# A nanobody interface on a protein tyrosine phosphatase

The site addressed on this protein tyrosine phosphatase posed a problem of mixed chemistry. Its helices and loops placed nonpolar side chains, which favor burial, close to amides and charged groups, which are costly to remove from water unless they gain a hydrogen-bonding partner. A nanobody had to accommodate both kinds of surface with its three complementarity-determining regions (CDRs) and the adjoining framework.

Target sequence: MPPIRVLFVCAKNQWRSPTAAAIYQNDARLTVRSAGLSPQSRCVVSAKLLAWADLVMVMENRHAARLRERFRAEMELPEIVSLDIPDDFPFMDATLIDLLRSAVEIQLDDWLAS

Starting nanobody sequence: QVQLVESGGGLVQAGGSLRLSCAASGYTFSIFFMGWYRQAPGKERELVAGIFIDDGTTYYADSVKGRFTISRDNAKNTVYLQMNSLKPEDTAVYYCAAFVYLRSLVIYWGQGTQVTVSS

Computed backbone of the complex, before any changes:
């Protein structure tokens, strides 16, 4: 089975989505990338990144709404789910890691069951 | 298993410097990230500085940028935190962490070393 291509998305690509990518980068189930919605992001989300992804994991529901608003007229979007991780944590924060592991594993279990 | 030993903590006056060391031993070939976390009384443990082993990319908390430098001795599996221009708010227990990915993510923690900065 080929790895699932997962794109993690948050607002600025500084804390939440890069942490998710870092902690899953060596997971054989996944190929991971991260991006941000803000033009100030290190890697800004694009149609090319969305076309690459099998599954997009956003940090908040408003991020999913923003992705759909910006891209749905241009392309067919991959499945988008929200992890519901608040913007309260810096990069690689121990609490953030625990929250991400819990939320991501739920989404992966759902994906693999379908 | 990975074992981490911190050293270099102590008491220093504001404006002074300290250098923390963290030596990793055991099955160190699977470490992909090492970092220094700190925990002040009544506060949550926070990442201060970190380094990715593969490409050497570093991270610094905003509160320490320009004052602290993380480095690695590639021959000894040792990371260092050079702490300059220390402030009383840097007072905390400093913990070394090593992130290992085998079948799942495992985080190894050192015992911690106290840093106290007097005004």
């Amino acid at each position: 089975m080929p790895p699932i291509r997962v794109l993690f998305v948050c607002a600025k690509n500084q804390w939440r989505s890069p942490t998710a990518a870092a902690i899953y980068q060596n997971d054989a189930r996944l190929t991971v990338r991260s991006a941000g919605l803000s033009p100030q992001s290190r890697c800004v989300v694009s149609a090319k990144l969305l076309a690459w992804a099998d599954l997009v994991m956003v940090m908040e529901n408003r991020h999913a709404a923003r992705l759909r608003e910006r891209f749905r007229a241009e392309m067919e979007l991959p499945e988008i789910v929200s992890l519901d991780i608040p913007d309260d944590f810096p990069f690689m924060d121990a609490t953030l890691i625990d929250l991400l592991r819990s939320a991501v594993e739920i989404q992966l279990d759902d994906w693999l069951a379908s | 298993q990975v074992q981490l030993v911190e050293s270099g903590g102590g008491l220093v006056q504001a404006g002074g410097s300290l250098r923390l060391s963290c030596a990793a031993s055991g099955y160190t070939f699977s470490i992909f990230f090492m970092g220094w976390y700190r925990q002040a009384p009544g506060k949550e443990r926070e990442l201060v500085a970190g380094i990715f082993i593969d490409d050497g990319t570093t991270y610094y908390a905003d509160s320490v940028k320009g004052r602290f430098t993380i480095s690695r001795d590639n021959a000894k599996n040792t990371v260092y935190l050079q702490m300059n221009s220390l402030k009383p708010e840097d007072t905390a227990v400093y913990y070394c962490a090593a992130f290992v990915y085998l079948r799942s993510l495992v985080i190894y923690w050192g015992q911690g070393t106290q840093v106290t900065v007097s005004s």

All structures were computed, and the consequence of each change was inferred from a model's assessment of the interface rather than measured. Residues were numbered sequentially along each chain, without an antibody numbering scheme. Each step altered the best design so far, termed the parent, and every change refers to the nanobody.

In the starting model, nanobody residues Phe33, Leu47, Phe52, Tyr59 and Phe99 gathered around the target's Phe91–Met92 loop and nearby helices, while framework Tyr37 hydrogen-bonded to the backbone of target Met92. From CDR3, Tyr101 reached target Asn26 and Asp27, and Leu105 lay against target Ile23 and Arg101.

## CDR1 and CDR2 at the Phe91–Met92 loop

The first step, p.Phe33Glu in CDR1, was predicted to be strongly deleterious. Phe33 had rested against target Met92, whereas the variant could not be placed on the target with confidence. A methionine side chain offers a carboxylate no compensation for lost hydration, which probably made glutamate a poor substitute for the ring. The starting design remained the parent.

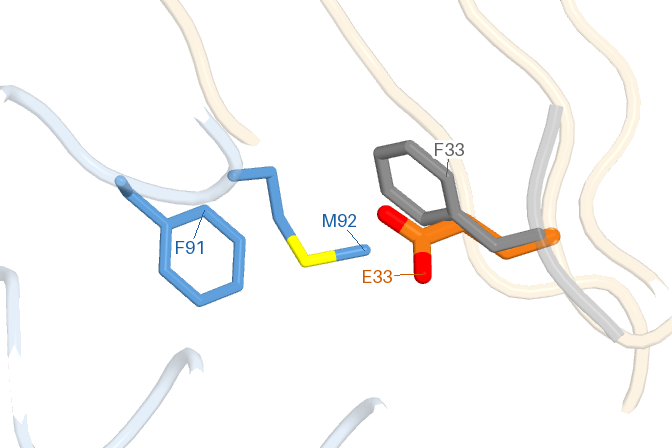
The p.Phe33Glu variant laid onto the parent's pose, with the old side chain in gray, the new one in orange and target residues Phe91 and Met92 in blue. Throughout, dashed lines are the polar contacts of just the one model drawn; only those that persist from model to model count as bonds in the text.

In CDR2, p.Phe52Leu was expected to reduce affinity and was not retained. The phenylalanine had contacted both Ala22, on a target helix, and target Phe91; with leucine, no reliable binding geometry emerged. Because the position stayed nonpolar, the result suggested that the reach or flat face of the ring mattered in addition to its hydrophobicity.

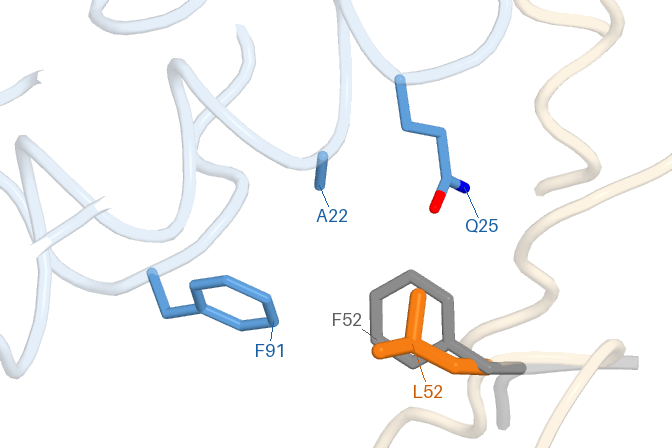
The p.Phe52Leu change beside target Ala22, Gln25 and Phe91.

## CDR3 and CDR1 along the Ile23–Arg29 segment

With p.Tyr101Gly + p.Leu105Phe, both in CDR3, the modelled interface improved, and this variant became the parent. Tyr101 had packed against target Asn26 and Asp27 and hydrogen-bonded to the latter, whereas glycine only grazed Asn26. Phe105 preserved the leucine's contacts with target Ile23 and Arg101, including the backbone hydrogen bond to Arg101, and extended to target Ile97. Elsewhere, nanobody Phe32 came to rest against target Gln25 and Asn26. Removing the tyrosine may have let the loops settle differently while the new ring covered more nonpolar surface, but the two contributions could not be separated.

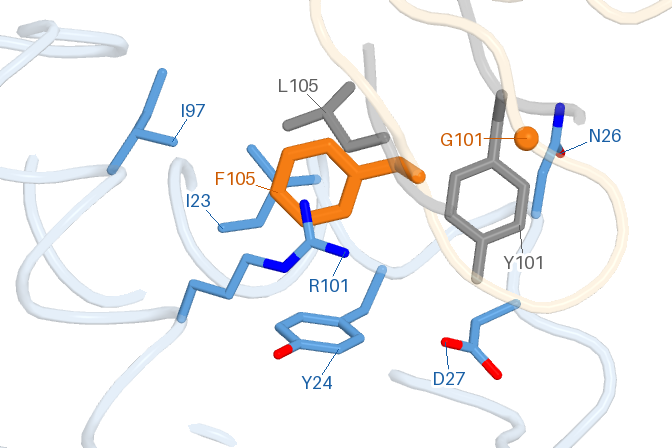
The p.Tyr101Gly + p.Leu105Phe changes with target Ile23, Tyr24, Asn26, Asp27, Ile97 and Arg101.

The CDR1 change p.Phe32Asn was expected to hurt considerably, and it was discarded. In place of the ring's contacts with target Gln25 and Asn26, the prediction gave no dependable arrangement of the complex. Although asparagine could in principle hydrogen-bond to these amides, the broad surface of phenylalanine appeared to be worth more here than a match in polarity.

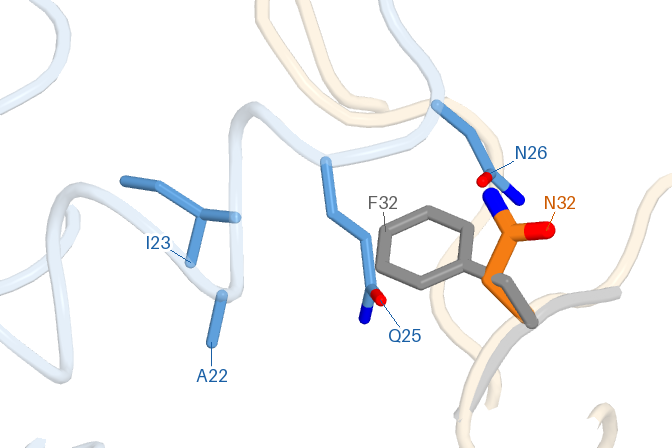
The p.Phe32Asn variant superimposed on the parent's pose, near target Ala22, Ile23, Gln25 and Asn26.

The CDR3 pair p.Gly101Ala + p.Ile107Leu was predicted to reduce affinity sharply, leaving the parent in place. Gly101 had made only marginal contact with target Asn26, as had Ile107 with target Ile97, yet the variant's position on the target became uncertain. Such light contacts did not explain the loss. An added methyl group or relocated branch point might have disturbed the loop's conformation, and either change could have been responsible.

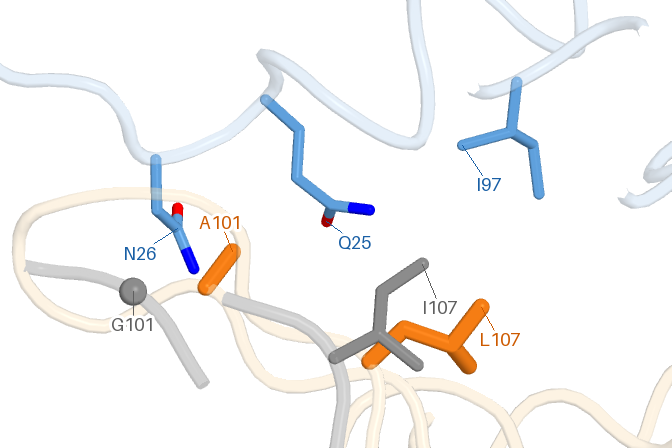
The p.Gly101Ala + p.Ile107Leu changes near target Gln25, Asn26 and Ile97.

Also in CDR3, p.Arg103Ile + p.Phe105Leu was predicted to be approximately neutral and was not carried forward. Arg103 had skimmed target Asp27, Ala28 and Arg29, and isoleucine remained similarly peripheral, near Asp27 and Arg29. Leu105 gave up target Ile97 but kept Ile23, Arg101 and the backbone hydrogen bond. Unless the two changes offset each other, neither the charge at position 103 nor the ring at position 105 was essential in this parent.

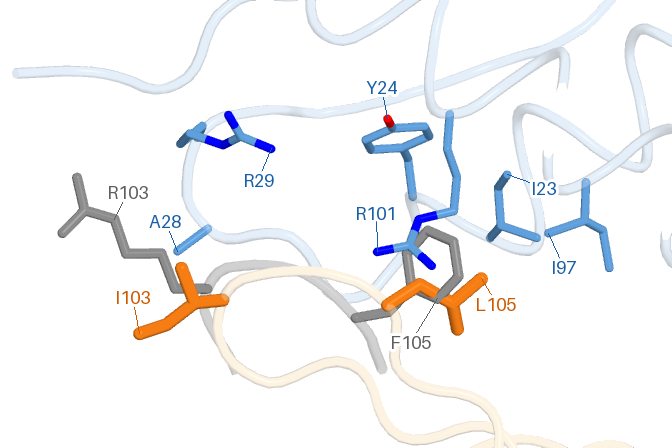
The p.Arg103Ile + p.Phe105Leu changes among target Ile23, Tyr24, Ala28, Arg29, Ile97 and Arg101.

## CDR2 beside Phe91

The modelled interface deteriorated with p.Tyr59Met, so the tyrosine was kept. It had lain against target Phe91, and the methionine variant yielded no trustworthy docked structure. Methionine is nonpolar but has several freely rotating bonds, and it may have presented a less well-defined surface to the target's ring than a more rigid side chain.

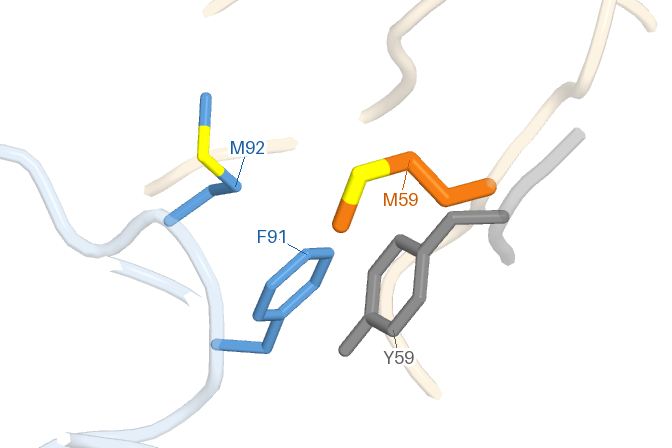
The p.Tyr59Met change next to target Phe91 and Met92.

## CDR3 between the Asn26–Arg29 loop and the helices

The change p.Ser104Gly was expected to enhance affinity substantially, and it defined the next parent. Serine had sat at the fringe of target Asp27 and Arg101, whereas glycine formed a backbone hydrogen bond to Asp27. The effect spread along CDR3: Gly101 gained a backbone hydrogen bond to target Asn26, Arg103 packed against target Arg29, and Phe99 reached target Ile23. Only the contact between nanobody Phe32 and target Gln25 was lost. Glycine has no side chain and can adopt backbone angles unfavorable to other residues, which plausibly allowed the main chain to approach this polar loop closely.

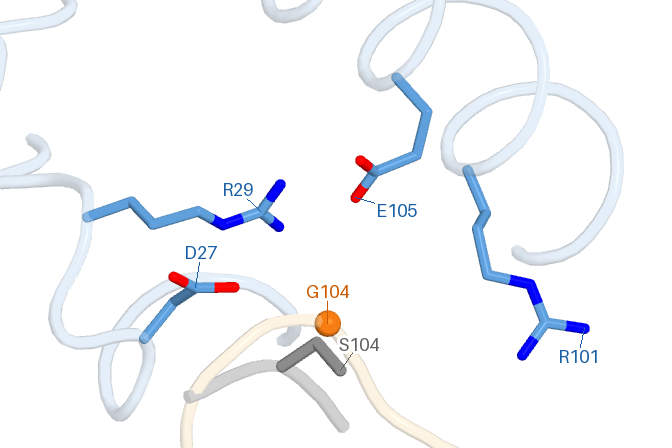
The p.Ser104Gly change with target Asp27, Arg29, Arg101 and Glu105.

At the start of CDR3, p.Phe99Trp was predicted to be highly deleterious and was set aside. Phe99 had touched target Ile23, Met92 and Ile97, linking both helices to the intervening surface of the Met92 loop. The tryptophan variant had no well-determined placement. The larger indole had probably exceeded a space that phenylalanine already filled.

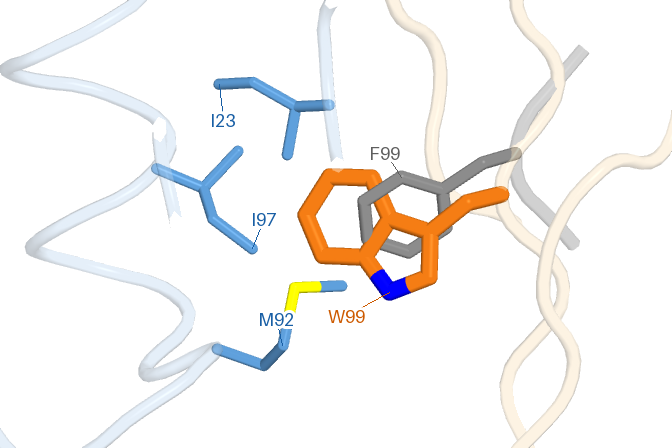
The p.Phe99Trp change amid target Ile23, Met92 and Ile97.

A large predicted loss of affinity accompanied p.Leu102His + p.Gly104Tyr, and neither change was adopted. The backbone of Leu102 had hydrogen-bonded to that of target Ala28, and the backbone of Gly104 to target Asp27. Both bonds disappeared, leaving His102 in faint contact with target Asn26 and Tyr104 with target Arg101. The Gly101 bond to target Asn26 was also lost, as was the packing of Phe99 on target Ile23 and of Phe105 on target Tyr24. Bulk at position 104 could have displaced the loop, although the histidine may have shared responsibility.

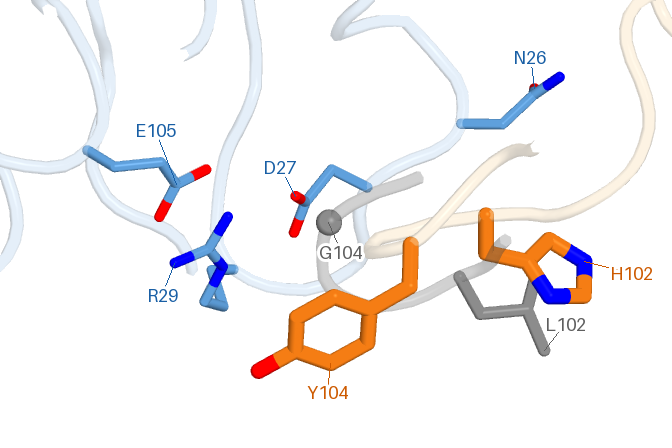
The p.Leu102His + p.Gly104Tyr changes near target Asn26, Asp27, Arg29 and Glu105.

Made alone, p.Gly101Ser was expected to hurt, and the parent again stood. The backbone hydrogen bond to target Asn26 gave way to a glancing contact, and neighboring Leu102 lost its main-chain bond to target Ala28. The starting design had accommodated tyrosine here through different contacts, but the closer backbone pairing of this parent seemed to depend on glycine.

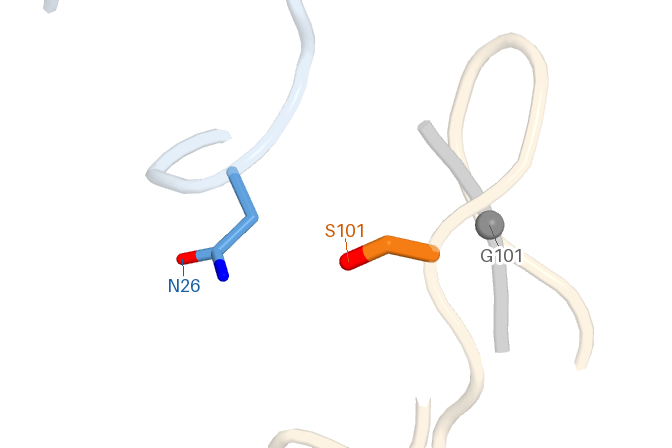
The p.Gly101Ser change beside target Asn26.

The adjacent change p.Val100Ala was predicted to be beneficial and was carried forward. Neither valine nor alanine contacted the target consistently, and the only difference noted was that nanobody Phe105 no longer packed against target Tyr24. The contacts therefore did not account for the gain, which may have arisen from the internal packing or conformation of CDR3.

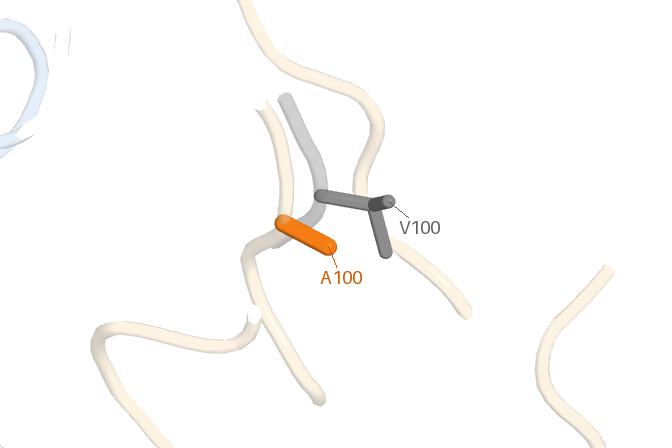
The p.Val100Ala change, with no target residue close enough to be drawn.

## The CDR2 and framework face

Combining CDR2 and CDR3 changes, p.Tyr59Ile + p.Val106Thr was expected to enhance affinity and supplied a new parent. Ile59 retained the tyrosine's contact with target Phe91 and added Met92, while Thr106 lightly touched target Arg101, where valine had lacked a steady partner. Nanobody Tyr37 gained packing against target Ala94, Phe52 reached target Met92, and Asp54 hydrogen-bonded to target Asn26. In exchange, nanobody Ser30 lost its backbone bond to Asn26 and Leu47 left Met92.

Framework Glu44 also ceased to lie close to target Asp93, which may have relieved repulsion between like charges. Branched and less flexible than the methionine tried earlier, isoleucine could have fitted this surface more snugly, but its effect was not isolated from that of the threonine.

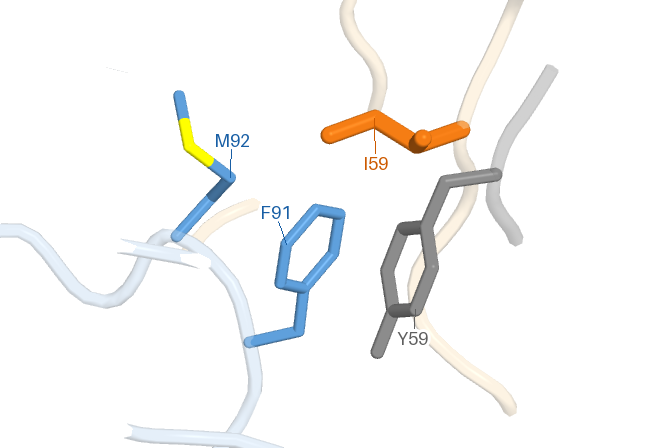
The p.Tyr59Ile change against target Phe91 and Met92.

## CDR1 and CDR3 around Ile23, Arg29 and Met92

With p.Phe32Tyr + p.Gly104His, in CDR1 and CDR3 respectively, the modelled interface deteriorated markedly, and the pair was dropped. Phe32 had packed against target Ile23 and Asn26; tyrosine hydrogen-bonded to the Ile23 backbone and lay against Gln25 and Asn26. His104 contacted target Arg29 but lacked the glycine's backbone bond to Asp27. Three further nanobody residues lost target partners: Phe52 left Met92, Asp54 left Asn26 and Ile107 left Arg101. The result was consistent with a preference for glycine at position 104, though a cost from the tyrosine could not be excluded.

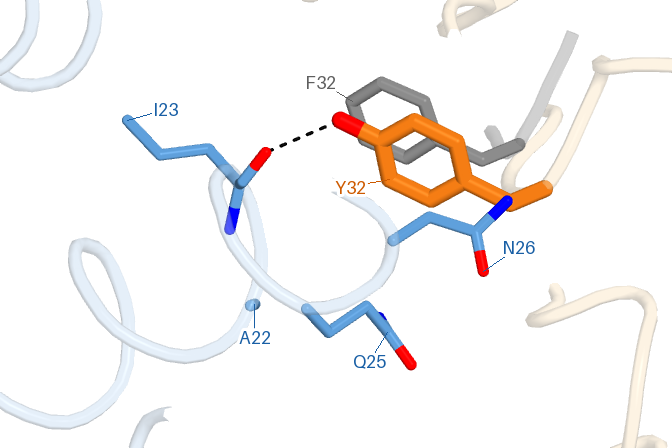
The p.Phe32Tyr change with target Ala22, Ile23, Gln25 and Asn26.

In CDR3, p.Arg103Trp was expected to reduce affinity greatly and was not kept. Arg103 had packed alongside target Arg29, whereas the tryptophan variant could not be docked with any certainty. Isoleucine had been tolerated in an earlier paired change, before this packing formed, so the bulk of the indole was at least as plausible a cause as the loss of charge.

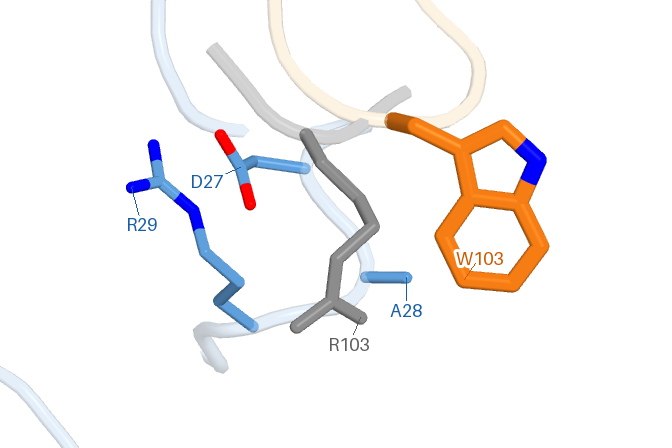
The p.Arg103Trp change near target Asp27, Ala28 and Arg29.

The CDR1 change p.Phe32Ser was predicted to be severely deleterious, and the parent was retained. Removing the ring that covered target Ile23 and Asn26 left the orientation of the nanobody unresolved. As with asparagine, a small polar side chain apparently could not replace that packing surface.

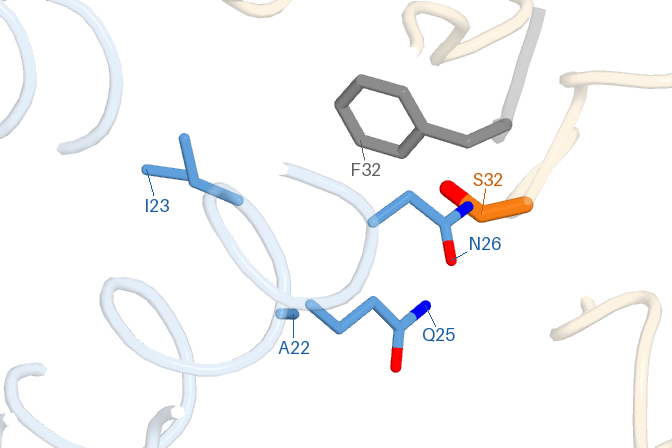
The p.Phe32Ser change beside target Ala22, Ile23, Gln25 and Asn26.

Next to it, p.Phe33Ile was expected to hurt badly and was likewise discarded. Phe33 had continued to lie against target Met92, and isoleucine produced no credible model of the complex. Together with the glutamate result, this suggested that nonpolar character alone was insufficient. An aromatic face, which interacts favorably with methionine's polarizable sulfur, may have been required.

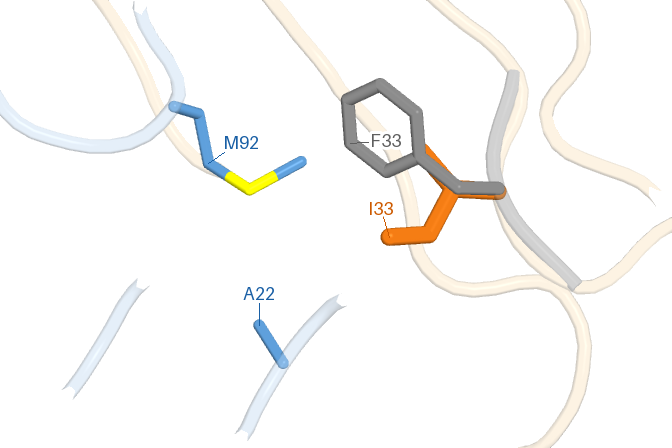
The p.Phe33Ile variant overlaid on the parent's pose, with target Ala22 and Met92.

## Requirements of the site

The best design overall carried p.Tyr59Ile + p.Val100Ala + p.Tyr101Gly + p.Ser104Gly + p.Leu105Phe + p.Val106Thr. Its interface was predicted with confidence, and its expected affinity was much higher than that of the starting nanobody.

Final nanobody sequence: QVQLVESGGGLVQAGGSLRLSCAASGYTFSIFFMGWYRQAPGKERELVAGIFIDDGTTIYADSVKGRFTISRDNAKNTVYLQMNSLKPEDTAVYYCAAFAGLRGFTIYWGQGTQVTVSS

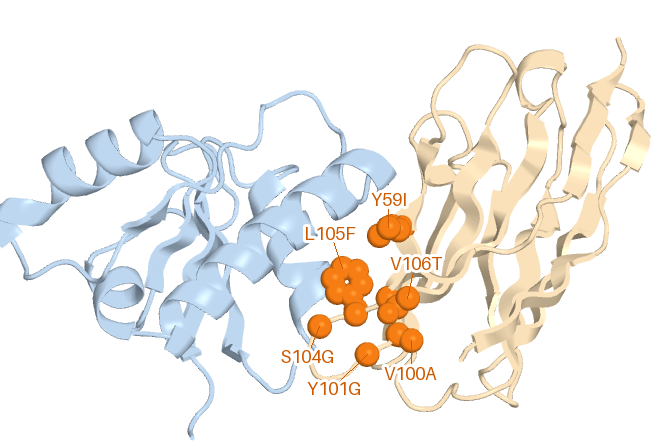
The complete final complex, with the target in pale blue, the nanobody in pale orange and side chains that differ from the start as orange spheres.

The predictions favored phenylalanine at nanobody positions 32, 33, 52 and 99, covering the largely nonpolar surface of target Ala22, Ile23, Met92 and Ile97. Around this core, Ile59 met target Phe91 and Met92, Tyr37 bonded to the Met92 backbone, and Asp54 bonded to target Asn26. Position 105 suited a hydrophobic residue against target Ile23 and Arg101, with leucine a possible alternative to phenylalanine.

At the target's polar loop, the predictions favored contact through the CDR3 backbone. Glycine at nanobody positions 101 and 104 supported a conformation in which residue 102 bonded to target Ala28 and residue 104 to target Asp27, with Arg103 alongside target Arg29. Alanine was preferred to valine at position 100, and Thr106 was supported only in combination with Ile59. The changes to avoid, according to the models, were small polar residues at position 32, glutamate or isoleucine at 33, leucine at 52, methionine at 59, tryptophan at 99 or 103, and the return of side chains to the two CDR3 glycines.